# Substitutions in a nanobody directed at a Herbidospora GAF domain

An arginine on a helix stood out in the binding site on this target, a GAF domain-containing protein from Herbidospora. It lay beside a largely nonpolar surface of helix and strand, bordered by charged residues. The binder was a 124-residue nanobody, numbered here sequentially rather than by an antibody scheme. All structures and binding outcomes below were computed, not measured.

Target sequence: MSGPGVEFLLANVLQGVADLSGVDGAALRLLDDTDRLRMVGATDEDGWVLERAGCSALSVPLIEGREVIGELTLYTHERHEWSRSEVEKGARLGELVVVALEAMAGGRTESSASGQVR

Starting nanobody: QVQLQQSGGGLVQAGGSLRLSCAASGRTFSIYLIGWFRQAPGKEREFVGGIYLLGDVTTYADSVRGRFTISRDDAKATVYLQMNSLKPEDTAVYYCATGPTPDLDGLLDNADIWGQGTQVTVSS

Predicted starting complex, target first:
């Protein structure tokens, strides 16, 4: 169950990731029950359509426990060669994204302990 | 559901070169990085180098930097370890591996998919 608060929080998290990484944007995809990646958020329209020619993208896995649950993609609007430090920073930011996702899920569970709002 | 099949290796004189291959099959979508490791008899397994596949970024252990190069062929889902200027101390069984970790530093402890191993012997 997704609402405006969750979308706003995801947008803020992804914008923070992009700013800290020094890239033009970030996108988040999560695995569904059939092991397919589904787009769940992006900082702009280019992130929602990652097939744009000429853009450079770096993807890092999002891992919860020992499971890949999705991927975080960092992208630039121009050609860019990725460095080791950028990959490592992206991986660490992916870990923070996992924590944020868990908090959103946990917060939803706690706030709807007596029933759903809506 | 991911398998790593290794090939290459063998006997070579010091100063020579070999190329090892690590071909992935199965659900390769879940592979974000591949690490190369080696283990000589009586020694602990050690990291040699690795690659982040979705950024094409490589890193190497100090003992092999400048001599070994990692590359890939996406069409064949294969990662290569090109070993140049080989020394007798490079003699070991070489393994490729992957696992649920966001970076190569964590792969040694977290790898759960390993290639079968390839012997490299460097004669003096």
């Amino acid at each position: 169950m997704s609402g405006p608060g969750v979308e706003f929080l995801l947008a803020n998290v992804l914008q923070g990731v992009a700013d800290l990484s020094g890239v033009d944007g970030a996108a988040l995809r999560l695995l569904d029950d059939t092991d397919r990646l589904r787009m769940v958020g992006a900082t702009d329209e280019d992130g929602w359509v990652l097939e744009r020619a000429g853009c450079s993208a770096l993807s890092v896995p999002l891992i919860e426990g020992r499971e890949v649950i999705g991927e975080l993609t960092l992208y630039t609007h121009e050609r860019h060669e990725w460095s080791r430090s950028e990959v490592e920073k992206g991986a660490r930011l992916g870990e923070l994204v996992v924590v944020a996702l868990e908090a959103m899920a946990g917060g939803r569970t706690e706030s709807s302990a007596s029933g759903q709002v809506r | 559901q991911v398998q790593l099949q290794q090939s290459g290796g063998g006997l070579v004189q010091a100063g020579g070169s070999l190329r090892l291959s690590c071909a992935a099959s199965g659900r390769t979508f879940s592979i974000y990085l591949i690490g190369w490791f080696r283990q000589a008899p009586g020694k602990e397994r050690e990291f040699v180098g690795g690659i982040y596949l979705l950024g094409d970024v490589t890193t190497y252990a100090d003992s092999v930097r400048g001599r070994f190069t990692i590359s890939r062929d996406d069409a064949k889902a294969t990662v290569y370890l090109q070993m140049n200027s080989l020394k007798p101390e490079d003699t070991a069984v070489y393994y490729c591996a992957t696992g649920p970790t966001p970076d190569l530093d964590g792969l040694l402890d977290n790898a759960d998919i390993w290639g079968q191993g390839t012997q490299v012997t460097v004669s003096s």

In the starting model, that arginine, target R84, met the binder's V57 and T59 in CDR2 and D105 in CDR3. CDR2 also lay against target S59, W82 and V87. CDR1 ran from target L31 and D35 to P61 and E71, while the rest of CDR3 reached target I63, R66 and A91. Each design was made from, and compared with, the best one so far, called the parent.

## Design 1: L54->W and D105->W

Predicted binding strength with L54->W and D105->W was far lower than for the parent. In CDR2, L54 had rested on target S59 and shared a backbone hydrogen bond with it, while D105 in CDR3 had formed a salt bridge with target R84. The variant could not be placed reliably on the target. Added bulk and the lost charge pair were both plausible causes.

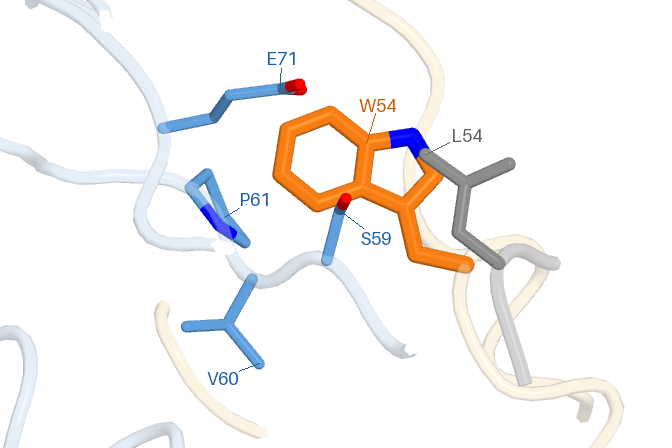
L54->W near target S59, V60, P61 and E71, with the old side chain gray, the new one orange and target residues blue. These views use one predicted model apiece and draw its polar contacts as dashes; the discussion ignores those that don't recur across predictions.

## Design 2: F29->Y, Y52->R and D112->K

Together, F29->Y, Y52->R and D112->K greatly lowered the computed affinity, and no dependable binding mode emerged. F29 in CDR1 had contacted target L31, Y52 in CDR2 had covered target V87, and D112 in CDR3 had paired with target R66. Lysine facing that arginine would be expected to repel it, and arginine is a poor partner for valine, but the effects were not separated.

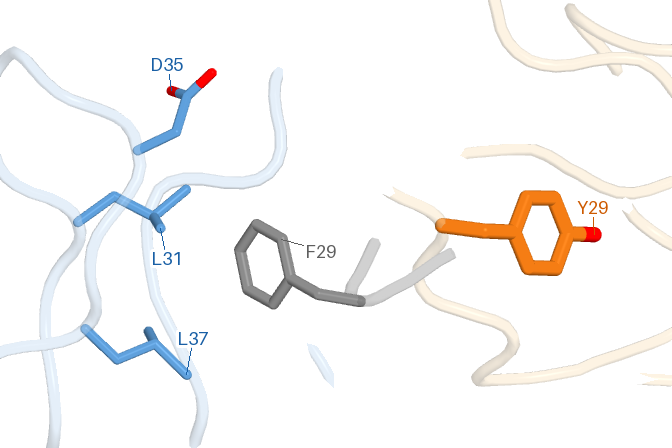
F29->Y beside target L31, D35 and L37.

## Design 3: Y32->D, T101->N and D103->W

The binder was modified by Y32->D, T101->N and D103->W, and its predicted affinity fell sharply. Y32 in CDR1 had lain across target V60, P61 and E71, hydrogen bonding to the last. In CDR3, T101 had only grazed the target and D103 had no stable partner. The variant's orientation was uncertain, but trading a well-seated ring for a carboxylate near E71 seemed the likeliest liability.

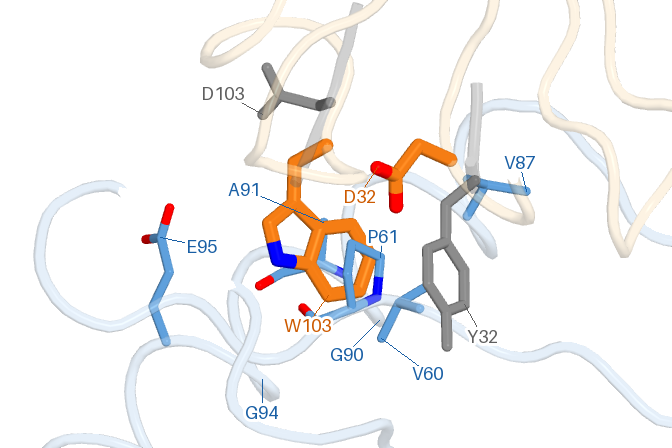
Y32->D and D103->W with target V60, P61, V87, A91 and E95.

## Design 4: Y32->F and D105->E

The conservative pair Y32->F and D105->E weakened the modelled interaction. F32 still contacted target P61 and E71, and now S59, but lacked the hydroxyl needed for the hydrogen bond. The longer E105 lost the salt bridge to target R84 while remaining near the like-charged E88. Binder V57 and T59 also stopped packing against R84. Exact polar geometry therefore appeared to matter, at one or both positions.

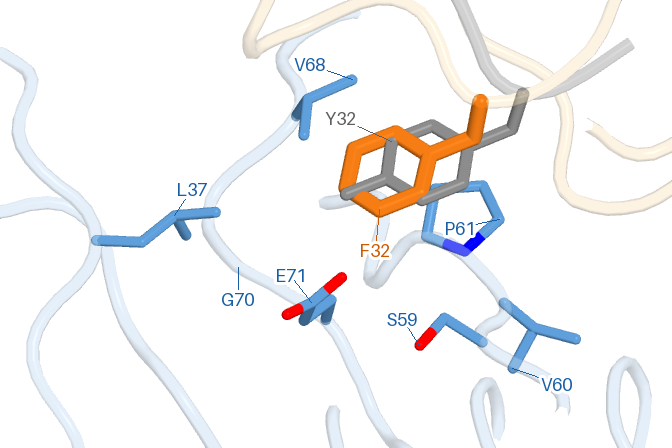
Y32->F among target S59, V60, P61 and E71.

## Design 5: L33->V and D103->S

Binding of the L33->V and D103->S variant was predicted to be much weaker than the parent's. Neither L33 in CDR1 nor D103 in CDR3 had touched the target consistently, and the variant gave no trustworthy complex, so the contacts offered no explanation. An effect on loop shape was possible.

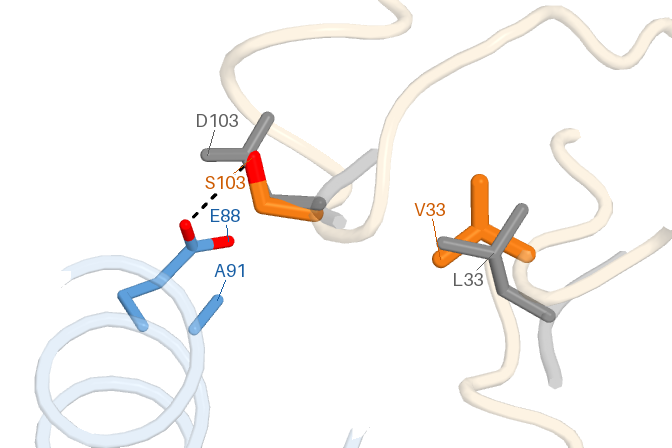
L33->V and D103->S, with target E88 and A91.

## Design 6: L54->K and T101->R

Introducing L54->K and T101->R raised the predicted affinity, and this design became the parent. K54 preserved the packing and backbone hydrogen bond at target S59 and added a salt bridge to E71. Lysine probably suited this spot because its aliphatic stem can stand in for leucine while its amine reaches the acid. R101 merely brushed target I63, although its contribution was not isolated. Elsewhere, binder P102 gained contact with target P61, and binder N110 lost its hydrogen bonds to R66.

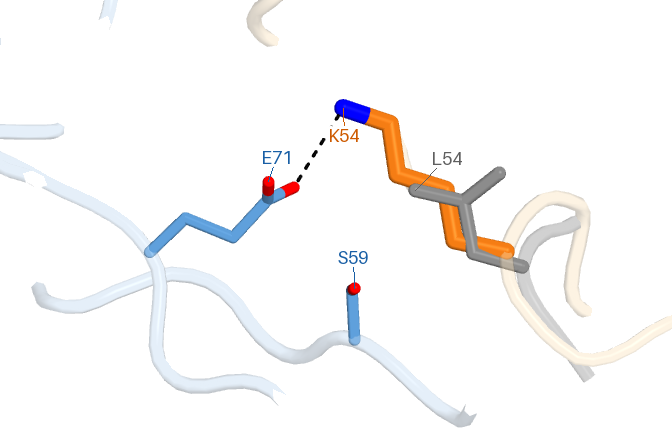
L54->K with target S59 and E71.

## Design 7: F29->D and P102->F

With F29->D and P102->F, the computed affinity fell. F29 had by now rested on both target L31 and D35, whereas D29 held neither, perhaps being too short and repelled by D35. In CDR3, F102 retained target P61 but lost A91, suggesting that a large ring fitted poorly between strand and helix. A new contact from binder L104 to target R84 did not make up the difference.

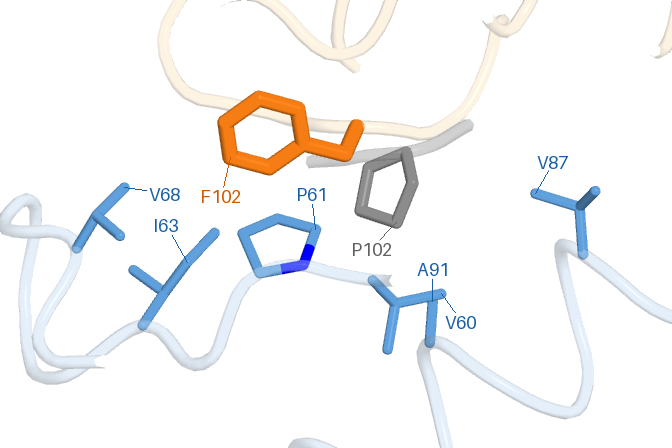
P102->F near target P61, I63, V87 and A91.

## Design 8: F29->R and V57->Q

The main effect of F29->R and V57->Q was a large weakening of the predicted interaction, with no well-defined pose. V57 had nestled against target W82, S83, R84 and V87, a patch likely to prefer a compact nonpolar group to glutamine. R29 could in principle have paired with target D35, but it also removed the ring that lay on L31.

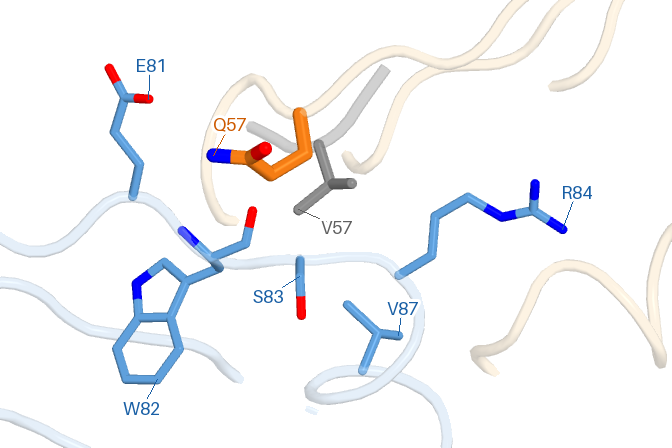
V57->Q beside target W82, S83, R84 and V87.

## Design 9: Y52->K and R101->Q

Modelled binding for Y52->K with R101->Q was far below that of the parent, and the complex could not be assigned with confidence. Because R101 had scarcely met target I63, suspicion fell mainly on position 52. As in design 2, a flexible cation had replaced the aromatic cover on target V87, not far from the positive R84.

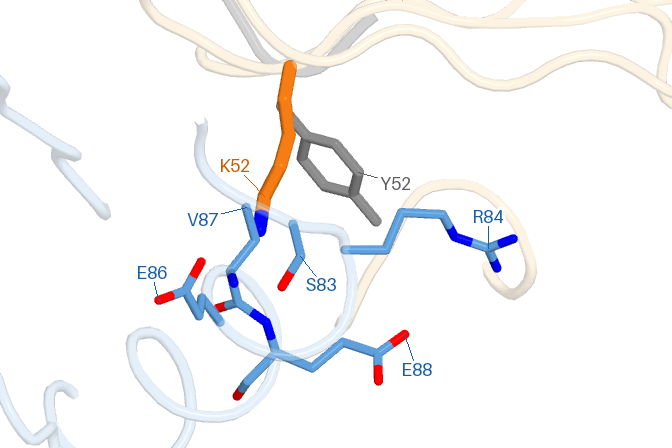
Y52->K near target R84, V87 and E88.

## Design 10: G55->A

The single substitution G55->A raised the computed affinity and was carried forward. In CDR2, G55 had only skimmed target A57, L58 and W82, whereas A55 packed against L58 and W82. The added methyl group probably filled a small hydrophobic gap, and it may also have restrained the loop.

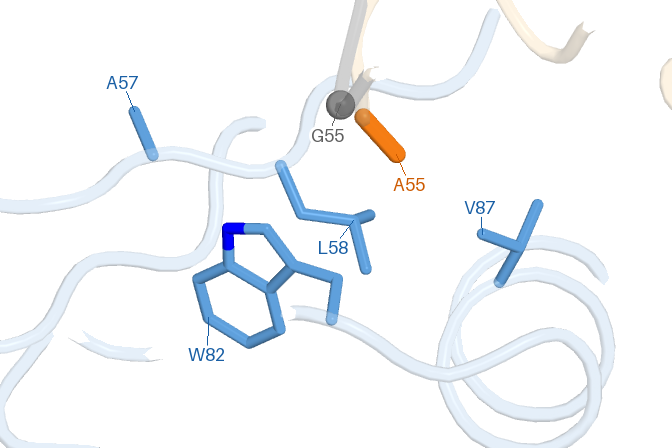
G55->A with target A57, L58, W82 and V87.

## Design 11: F29->I

When F29->I was introduced, predicted affinity held roughly steady, and the parent was retained. I29 gave up target L31 and D35 for the neighboring L37, apparently an even exchange. Elsewhere, binder Y52 gained a hydrogen bond to target E88, while binder D103 came unfavorably close to the same acid.

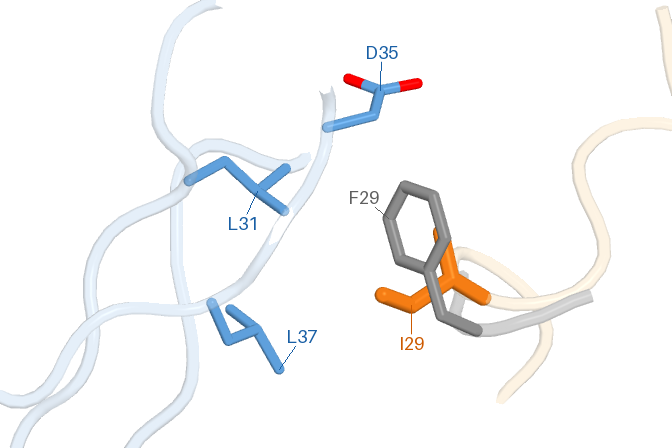
F29->I beside target L31, D35 and L37.

## Design 12: Y32->H and Y52->I

Combining Y32->H and Y52->I severely weakened the modelled interaction and left the binder without a reliable position. Y32 had spanned target S59 to P61 and hydrogen bonded to E71, while Y52 had covered V87. Both replacements were smaller and lacked the phenolic hydroxyl, so lost reach was a reasonable explanation, at either site or both.

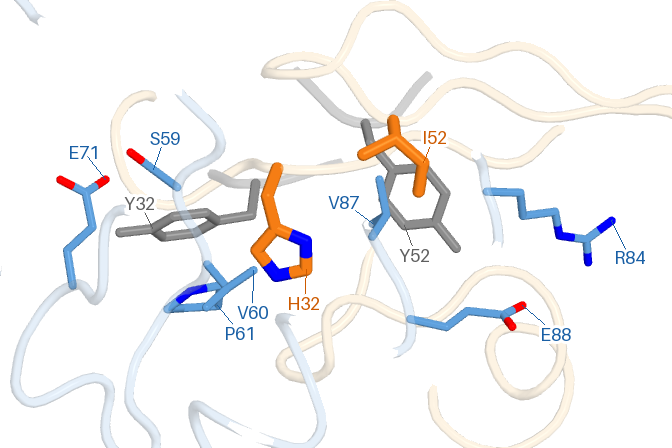
Y32->H and Y52->I with target S59, P61, E71, V87 and E88.

## Design 13: R101->G

Predicted binding strength for R101->G was about level with the parent's, and the substitution was not kept. R101 had settled onto target I63, which glycine hardly reached. Binder P102 lost target P61 and A91, but P100 gained R66, and Y52 and D103 engaged E88. The arginine thus seemed dispensable, which pointed indirectly to K54 as the more useful change in design 6.

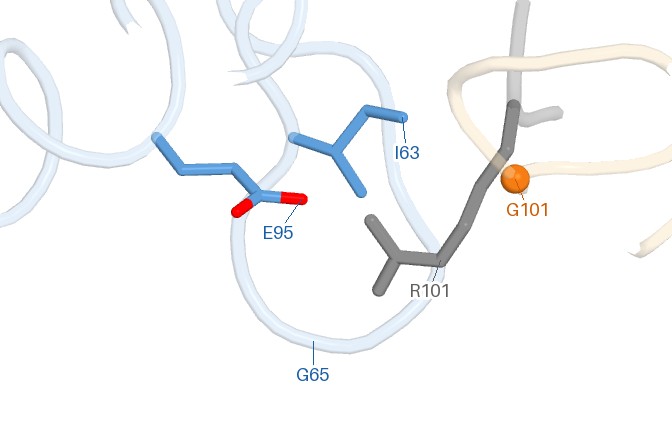
R101->G near target I63, G65 and E95.

## Design 14: F29->N, P100->M and D112->W

The set F29->N, P100->M and D112->W lowered the expected affinity drastically, yielding no credible pose. It removed the ring on target L31 and D35, a CDR3 proline lying lightly against P61, I63 and R66, and the acid paired with R66. As in design 2, the loss of that salt bridge was a plausible but unisolated cause.

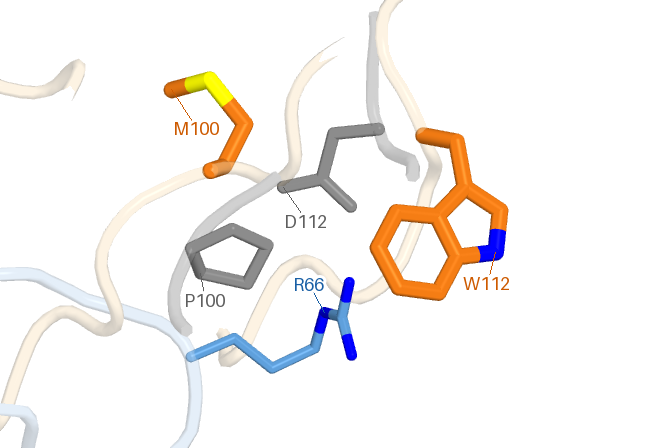
P100->M and D112->W with target R66.

## Design 15: L33->I, P102->S and N110->D

After L33->I, P102->S and N110->D, predicted affinity rose, and all three passed into the new parent. S102 stayed against target P61 and A91 and added a hydrogen bond to R92. In CDR3, D110 kept the backbone hydrogen bond to target R66 that N110 had regained, and added a salt bridge. I33, like leucine, made no lasting target contact.

Binder S30 also gained target V68, Y52 bonded to E88 and A55 reached V87, while R101 lost its packing on I63. Better pairing with the target's arginines was a likely source of the gain, though no one substitution could be credited.

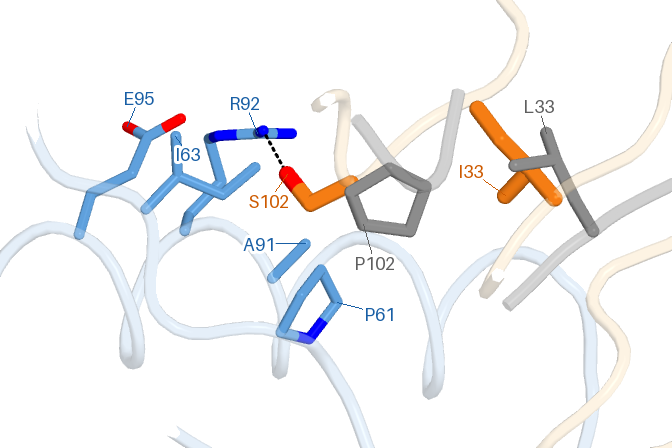
P102->S and L33->I, with target P61, A91 and R92.

## Design 16: F29->L

On its own, F29->L weakened the computed interaction and was discarded. L29 lost target L31 and only grazed D35, and it did not pick up L37 as isoleucine had in an earlier parent. Binder R27 gained packing on D35, but A55 lost V87. Hydrophobicity alone seemed insufficient here without a shape that reached one of the target's leucines.

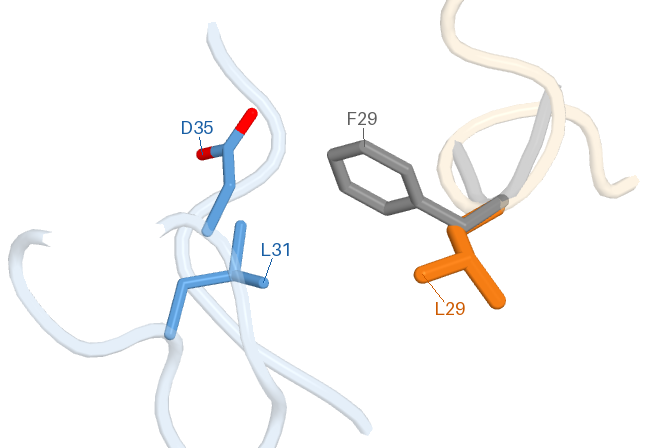
F29->L beside target L31 and D35.

## What the predictions favor at this site

Design 15 was the best overall, with a confidently modelled interface and far stronger predicted binding than the start. It carried L33->I, L54->K, G55->A, T101->R, P102->S and N110->D.

Final nanobody: QVQLQQSGGGLVQAGGSLRLSCAASGRTFSIYIIGWFRQAPGKEREFVGGIYLKADVTTYADSVRGRFTISRDDAKATVYLQMNSLKPEDTAVYYCATGPRSDLDGLLDDADIWGQGTQVTVSS

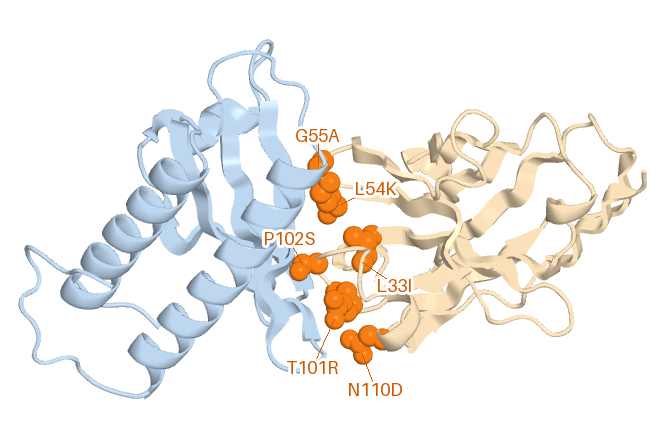
The final complex, with the target pale blue, the binder pale orange and the side chains that differ from the start as orange spheres.

The predictions favored a nonpolar center. Binder Y32 lay over target S59 to P61, and Y52 covered V87 while bonding to E88. Compact side chains at binder 55 and 57 suited the patch around target W82 and V87, with G55->A the only gain traced to a single substitution. Position 54 held the backbone hydrogen bond to target S59. Lysine was favored there, although its salt bridge to E71 was absent from the final model. Position 29 did best with phenylalanine or, comparably, isoleucine, whereas position 101 tolerated even glycine.

Around this center, the models favored complementary charges and short polar groups. Target R84 paired with binder D105 and T59, R66 with D110 and D112, R92 with S102 and D103, and D35 with R27.

The changes to avoid were leucine at binder 29 and, less certainly because they were tested only in combination, replacing either tyrosine, removing or lengthening the acids that faced arginines, placing polar groups at 29 or 57, and adding large rings at 54 or 102.